The target is a lipoprotein from Flavobacteriales, possibly a single domain of it.

Target sequence: MFMKENSLILIFAIFLGLTLNSCDRISENYRKEKEIENYTSPYKGLWTGNYSGNENGTLKIEVFKAGNLEIVRTLNNSQYSETFYGTITDYGAFNSTKSQSSGFTILGNLLSQNNTDPSGTWNKNNEAGTWQLKKQ

Starting minibinder sequence: SEEIRRILEEMYRRKERQEIALLKMMVELEKGESSPESDRMIARIREILEQVFAQLRILQMMLNQ

Here is the predicted structure of the unmutated complex.
């Protein structure tokens, strides 16, 4: 198949569309879509706090209705800040929270037990430490 | 072999870029005006992300051998 560069981009987009919007098995997928539409993460809201260890800084995590995250990390005593993304599970565990720009990854969960603020670990390349967050 | 590992690493990076684009799209939709249409799109992207997460886990396990 010989095609111009724009045609290759279109075929790639159609391939992604076939995996995304293929009109498959309507009755079963319809019920699953309705269940997902009605979902609201129990952790929805704004969570702020600090991380410490080999580096120190602040974390601001917004958990949206669907359980997707927007994470803002700010390094202490620096103008460095980055925004990256992830998700949280129904049980509060962070999933896929790695920054593409720095490799900073947040591990652990937001489970609130014994009314203590949740805490966990982070790593970035060869550096690591802990974080603590509070729901605002 | 080293060639197979390099291929798996490239597949992982490509899938990871897809994951990030989808996550970013969800945030932009969540920040926009809420509507039945935007909620439906977010739900569909969430479903696809579960498949992407599973594929990334498989690739990571293969790379950890």
């Amino acid at each position: 198949m010989f095609m111009k560069e724009n045609s290759l981009i279109l075929i790639f987009a159609i391939f992604l569309g076939l995996t995304l919007n293929s009109c498959d098995r309507i009755s079963e997928n319809y019920r699953k879509e309705k269940e997902i539409e009605n979902y609201t993460s129990p952790y929805k809201g704004l969570w702020t706090g600090n991380y410490s260890g080999n580096e120190n800084g602040t974390l601001k995590i917004e958990v949206f209705k669907a359980g997707n995250l927007e994470i803002v990390r700010t390094l202490n005593n620096s103008q460095y800040s980055e925004t990256f993304y992830g998700t949280i599970t129904d049980y509060g565990a962070f999933n896929s929270t790695k920054s593409q720009s720095s490799g900073f990854t947040i591990l652990g969960n937001l489970l609130s037990q014994n009314n203590t603020d949740p805490s966990g670990t982070w790593n970035k390349n060869n550096e690591a430490g802990t974080w603590q967050l509070k729901k605002q | 072999s080293e060639e197979i590992r390099r291929i798996l690493e490239e597949m992982y990076r490509r899938k990871e870029r897809q994951e990030i684009a989808l996550l970013k799209m969800m945030v932009e939709l969540e920040k926009g005006e809420s509507s039945p249409e935007s909620d439906r799109m977010i739900a569909r992207i969430r479903e696809i992300l579960e498949q992407v997460f599973a594929q990334l886990r498989i690739l990571q396990m293969m790379l950890n051998q």

All structures here are predicted, and every effect on binding is a computational judgement of the modelled interface rather than a measurement.

## Trial 1: K31L

K31, in the binder's first helix, lies against target F64 and forms a salt bridge with target E70. Predicted binding after K31L is much weaker, and the starting design remains the baseline. The variant cannot be placed on the target with confidence. Leucine could still offer a nonpolar surface to F64, but it cannot pair with a carboxylate, so the lost charge is a likely cause.

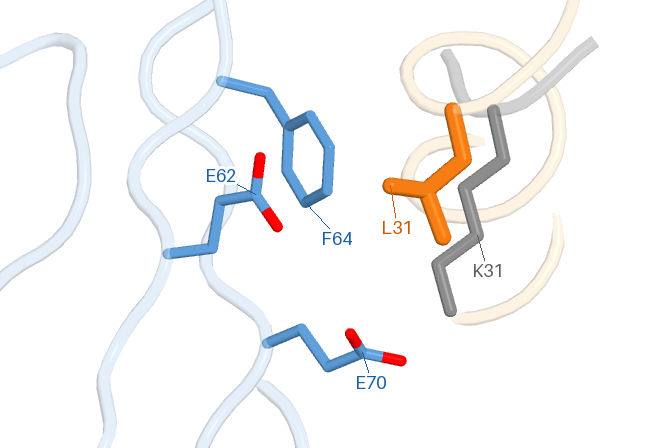
Binder edit K31L, overlaid on the earlier pose near target E62, F64 and E70, with the old side chain gray, the new one orange and target residues blue. In every panel, a dashed line is a polar contact in that particular model; some don't hold up in repeat predictions, and the text doesn't count them.

## Trial 2: E19Y

Binder E19, also in helix 1, hydrogen-bonds to target S96. Against the baseline, E19Y likely loses on predicted binding and is dropped. No reliable pose emerges. Tyrosine can form hydrogen bonds, but its hydroxyl sits at the end of a rigid ring and may be unable to reach the serine as glutamate does.

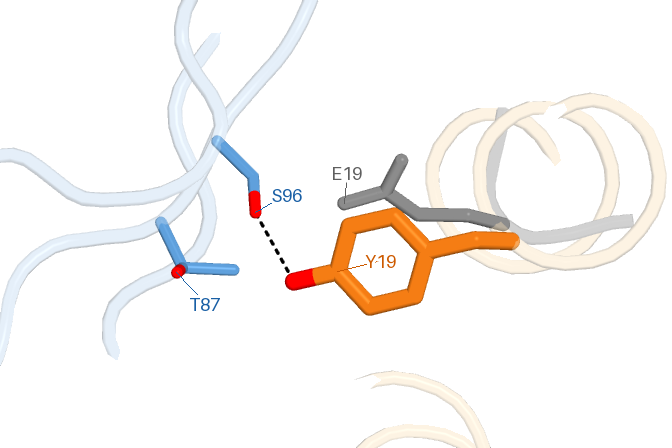
Binder edit E19Y, with target T87 and S96.

## Trial 3: E19L

Leucine now replaces the same binder glutamate, the partner of target S96. Grafting E19L onto the baseline loosens its predicted grip on the target, so E19 stays. The placement is again uncertain. Leucine is smaller than tyrosine and has no polar group, so the two results together point to the loss of the carboxylate more than to excess bulk.

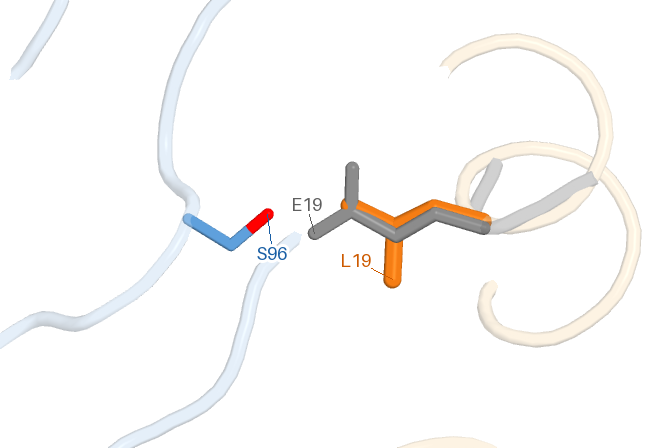
Binder edit E19L, overlaid on the earlier pose beside target S96.

## Trial 4: L23F and E30H

In binder helix 1, L23 rests on target Y85 and G86, while E30 touches target F64 and hydrogen-bonds to the backbone of target A66. After L23F and E30H, the binder is predicted to bind far more loosely, and neither edit is kept. The model finds no dependable arrangement for the pair of proteins. Phenylalanine may crowd the target strand, and histidine may miss the backbone hydrogen bond, but their effects cannot be separated.

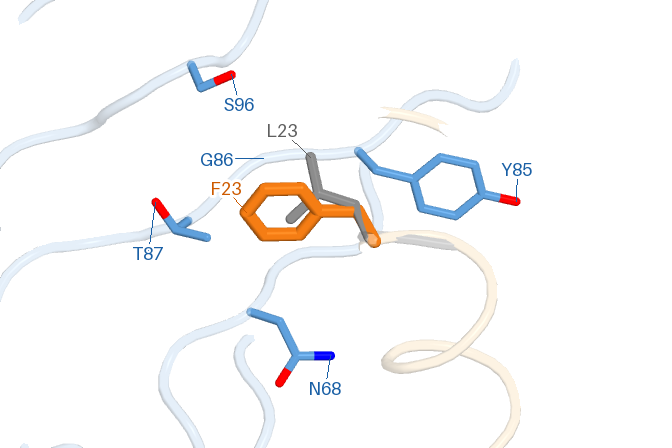
Binder edit L23F, overlaid on the earlier pose near target N68, Y85, G86, T87 and S96.

## Trial 5: A43M

A43, in the binder's second helix, contacts I36 on a target helix. Computed binding after A43M is about the same, and the baseline is unchanged. Methionine reaches target K32 and E33 as well as I36. There is evidently room for it in the model, but covering these flexible, charged side chains may be worth little.

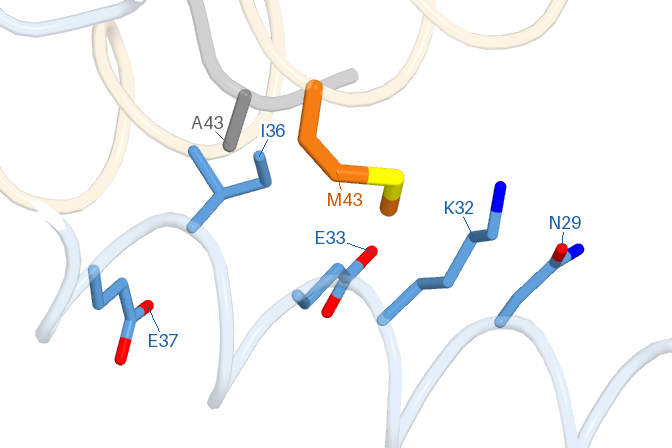
Binder edit A43M, with target N29, K32, E33, I36 and E37.

## Trial 6: K31I and I48F

Binder K31 contacts target F64 and E70, whereas binder I48, in helix 2, has no consistent partner on the target. Together, K31I and I48F likely lose to the baseline on computed binding, and both are discarded. The predicted pose is unreliable. Isoleucine, like leucine in trial 1, cannot form the salt bridge to E70, although I48F could also affect the result through the binder's own packing.

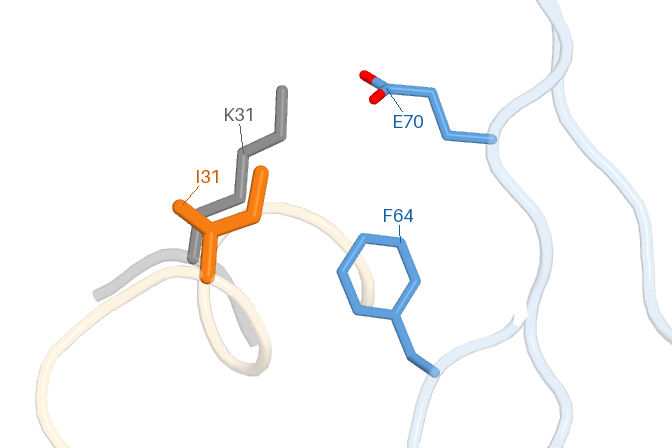
Binder edit K31I, overlaid on the earlier pose near target F64 and E70.

## Trial 7: M26Y

Binder M26, in helix 1, lies against N68 on a target strand. Introducing M26Y greatly loosens the modelled grip, so methionine is retained. The variant has no trustworthy pose from which to read contacts. One plausible explanation is that flexible methionine moulds itself to this surface, while a broad, rigid ring holds the helix away.

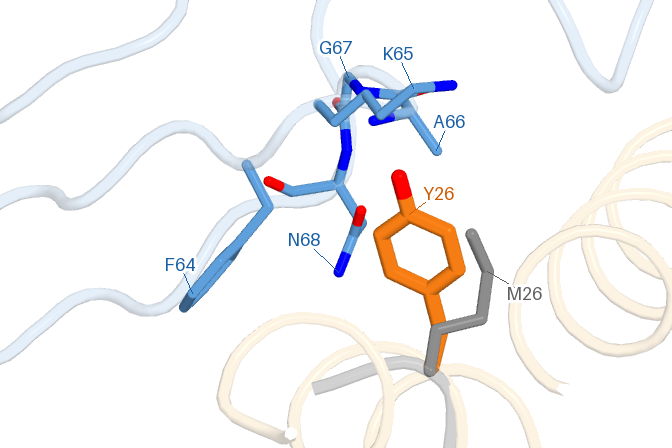
Binder edit M26Y, overlaid on the earlier pose near target F64, K65, A66, G67 and N68.

## Trial 8: I4E

I4, near the start of binder helix 1, makes no persistent contact with the target. After I4E, the binder is predicted to bind more tightly, and this variant becomes the baseline. The glutamate only grazes target M3, but the pose shifts: binder V27 gains contact with target N68, and binder E30 with target A66. The benefit may come from this reseating of the helix, though the contacts do not explain how so distant an edit produces it.

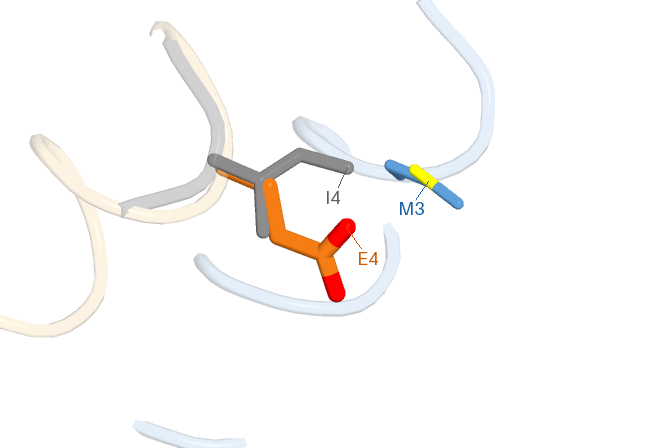
Binder edit I4E near target M3, with the old binder overlaid on the new pose.

## Trial 9: I20T

Binder I20, in helix 1, leans on Q100 in a target loop. Predicted binding after I20T is stronger, and the edit is carried forward. Threonine makes only marginal contact with Q100, while binder R46 now meets target I36. A smaller, polar side chain may suit the glutamine's surroundings better than a hydrophobic one, or may simply let the binder settle elsewhere.

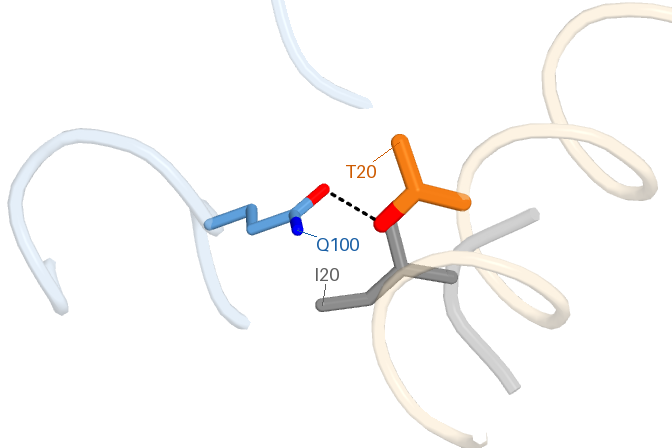
Binder edit I20T, with target Q100.

## Trial 10: D39L

Binder D39, in helix 2, touches target I36 and sits close to the like charge of target E37. Against the baseline, D39L likely wins on modelled binding and is adopted. Leucine rests against E37, and the pose shifts. The binder gives up a salt bridge from R40 to target E33, contact between A43 and target K32, and a hydrogen bond from R46 to the backbone of target A66. Relief of the repulsion between neighbouring carboxylates probably outweighs these losses.

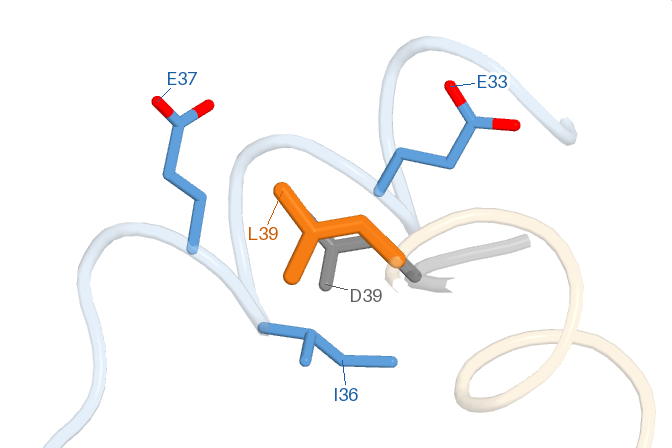
Binder edit D39L, with target E33, I36 and E37.

## Trial 11: E16V

Binder E16, in helix 1, began as a hydrogen-bond partner of target Q100 and now forms a salt bridge with target K98. Grafting E16V onto the baseline sharply loosens its predicted hold, so the edit is dropped. The binder's position on the target becomes uncertain. Valine is too short and nonpolar to engage the lysine's charge, and its branching also makes it a poorer helix former; either could contribute.

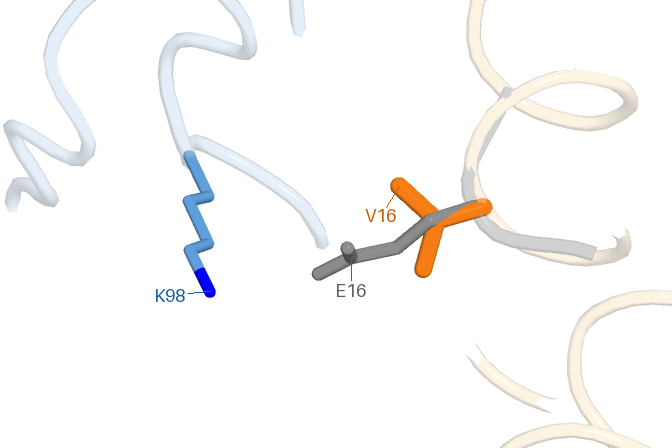
Binder edit E16V, overlaid on the earlier pose beside target K98.

## Trial 12: R17Q and S34E

Binder R17, in helix 1, just brushes target Q100, and binder S34, in the loop between the helices, has no stable target contact. After R17Q and S34E, the binder is expected to bind more tightly, and both edits enter the baseline. Q17 sits against Q100, and binder L39 gains contact with target I36. E34 lies near target E37, a pairing of like charges that would ordinarily be unfavorable. The closer packing may account for the gain, but neither edit can be credited alone.

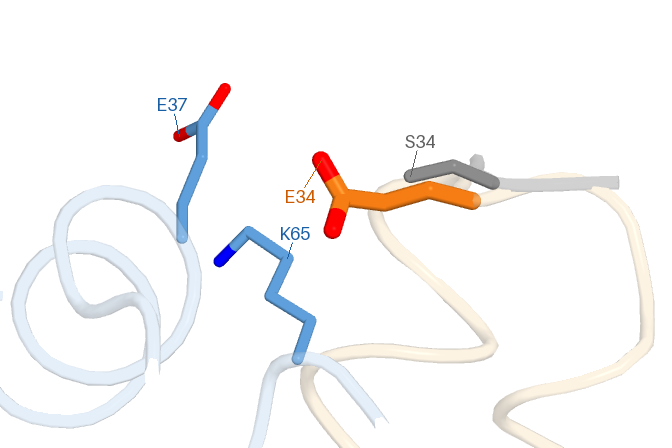
Binder edit S34E, with target E37 and K65.

## Trial 13: E30Q

Binder E30 now contacts target F64, A66 and N68, with hydrogen bonds to N68 and to the backbone of K65 and A66. Computed binding after E30Q is weaker, and glutamate stays. Glutamine preserves the hydrogen bonds but loses the packing against N68. Since the side chains are similar in shape, charge probably matters: a carboxylate generally accepts stronger hydrogen bonds from backbone NH groups than a neutral amide does.

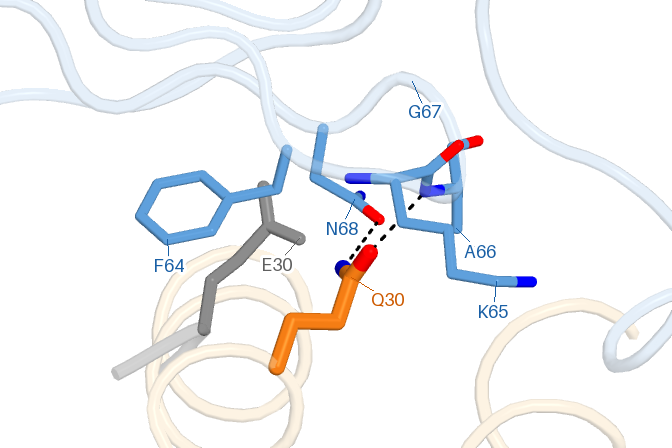
Binder edit E30Q, with target F64, K65, A66, G67 and N68.

## Trial 14: A43V

In the current pose, binder A43 is only in light contact with target I36. A43V likely ties with the baseline on predicted binding and is not adopted. Valine reaches target K32, E33 and I36, as methionine did in trial 5. The agreement suggests that this position tolerates larger nonpolar side chains without profiting from them.

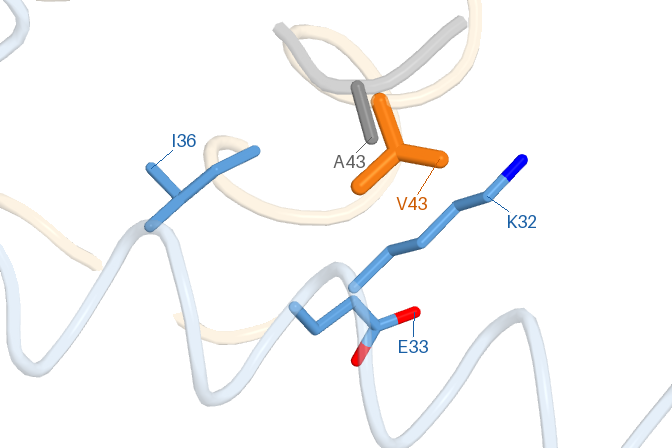
Binder edit A43V, with target K32, E33 and I36.

## Trial 15: K24R and K31L

In binder helix 1, K24 lies along target Y85, and K31 still contacts target F64 and pairs with target E70. Adding K24R and K31L to the baseline greatly loosens its predicted grip, and neither is retained. No convincing pose is found. K31L alone had a similarly large effect in trial 1, so the missing salt bridge could suffice as an explanation. The effect of arginine at position 24 remains unknown.

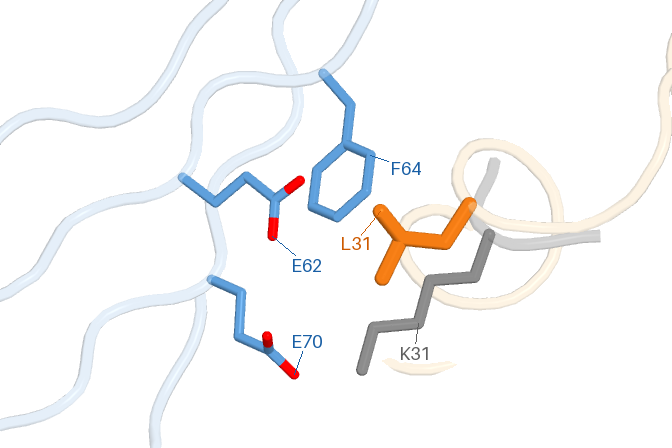
Binder edit K31L, overlaid on the earlier pose near target E62, F64 and E70.

## Trial 16: E50S

Binder E50, in helix 2, has no lasting contact with the target. After E50S, the binder is predicted to bind much as before, and the baseline stands. Serine does not engage the target either, which probably explains why removing the charge and shortening the side chain matter so little.

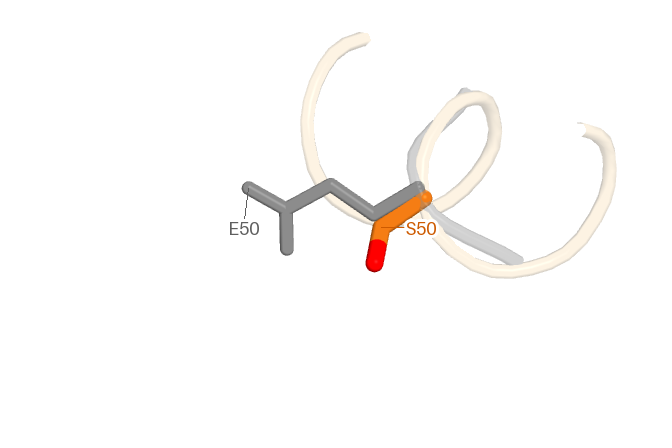
Binder edit E50S, with no target residue close enough to be drawn.

## Trial 17: P36N

Binder P36, at the beginning of helix 2, makes only glancing contact with target E33. Predicted binding after P36N is much weaker, so proline is kept. Asparagine touches E33 just as lightly, but the pose shifts. The local contacts do not explain the loss. Proline's constrained backbone may help fix the turn into helix 2 and thus the way the helices meet the target.

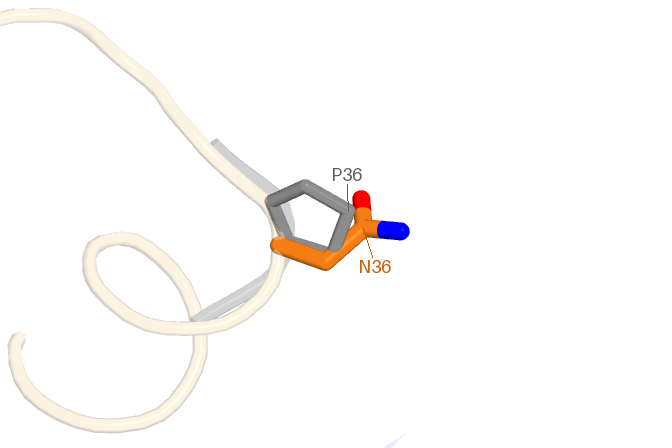
Binder edit P36N, with the old binder overlaid on the new pose and no target residue close enough to be drawn.

## Final design and target preferences

The best design is the one from trial 12, carrying I4E, R17Q, I20T, S34E and D39L. Its interface is modelled with confidence, and its predicted binding is far stronger than that of the starting design.

Final sequence: SEEERRILEEMYRRKEQQETALLKMMVELEKGEESPESLRMIARIREILEQVFAQLRILQMMLNQ

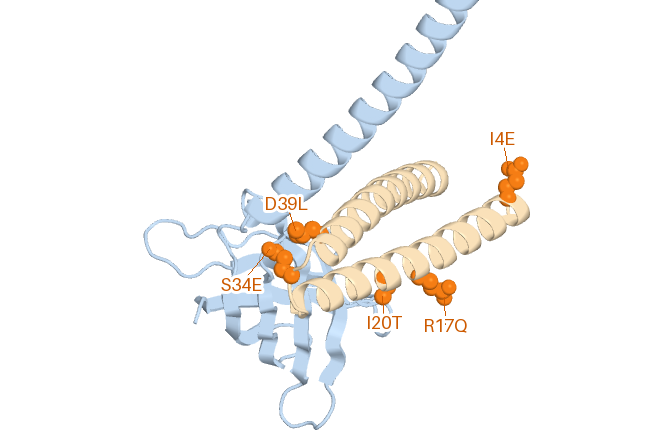
The whole final complex, with the target pale blue, the binder pale orange and side chains that differ from the start shown as orange spheres.

The predictions favor a first helix held to the target's strands and loops by well-placed charges. These are lysine at binder position 31 for target E70, glutamate at 30 for target N68 and the K65–A66 backbone, glutamate at 19 for target S96, and glutamate at 16 for target K98. Between them, binder L23, M26 and V27 provide aliphatic packing across target F64, N68, Y85 and G86, with binder K24 alongside Y85. Of this packing group, only M26 is tested alone. Near target Q100, the predictions favor threonine at binder position 20 and accept glutamine at 17. They also favor glutamate at position 4, for reasons that remain unclear.

On the second helix, the predictions favor leucine over aspartate at position 39, facing target I36 and E37, and proline over asparagine at 36. Binder E47 pairs with target K32, and binder R40, I42 and F53 touch target E33, I36 and S96, respectively, though none is tested. Positions 43 and 50 tolerate the substitutions tried without predicted gain. The changes to avoid are nonpolar replacements for the charged anchors of helix 1, neutralizing E30, and aromatic bulk at position 26 and possibly at 23.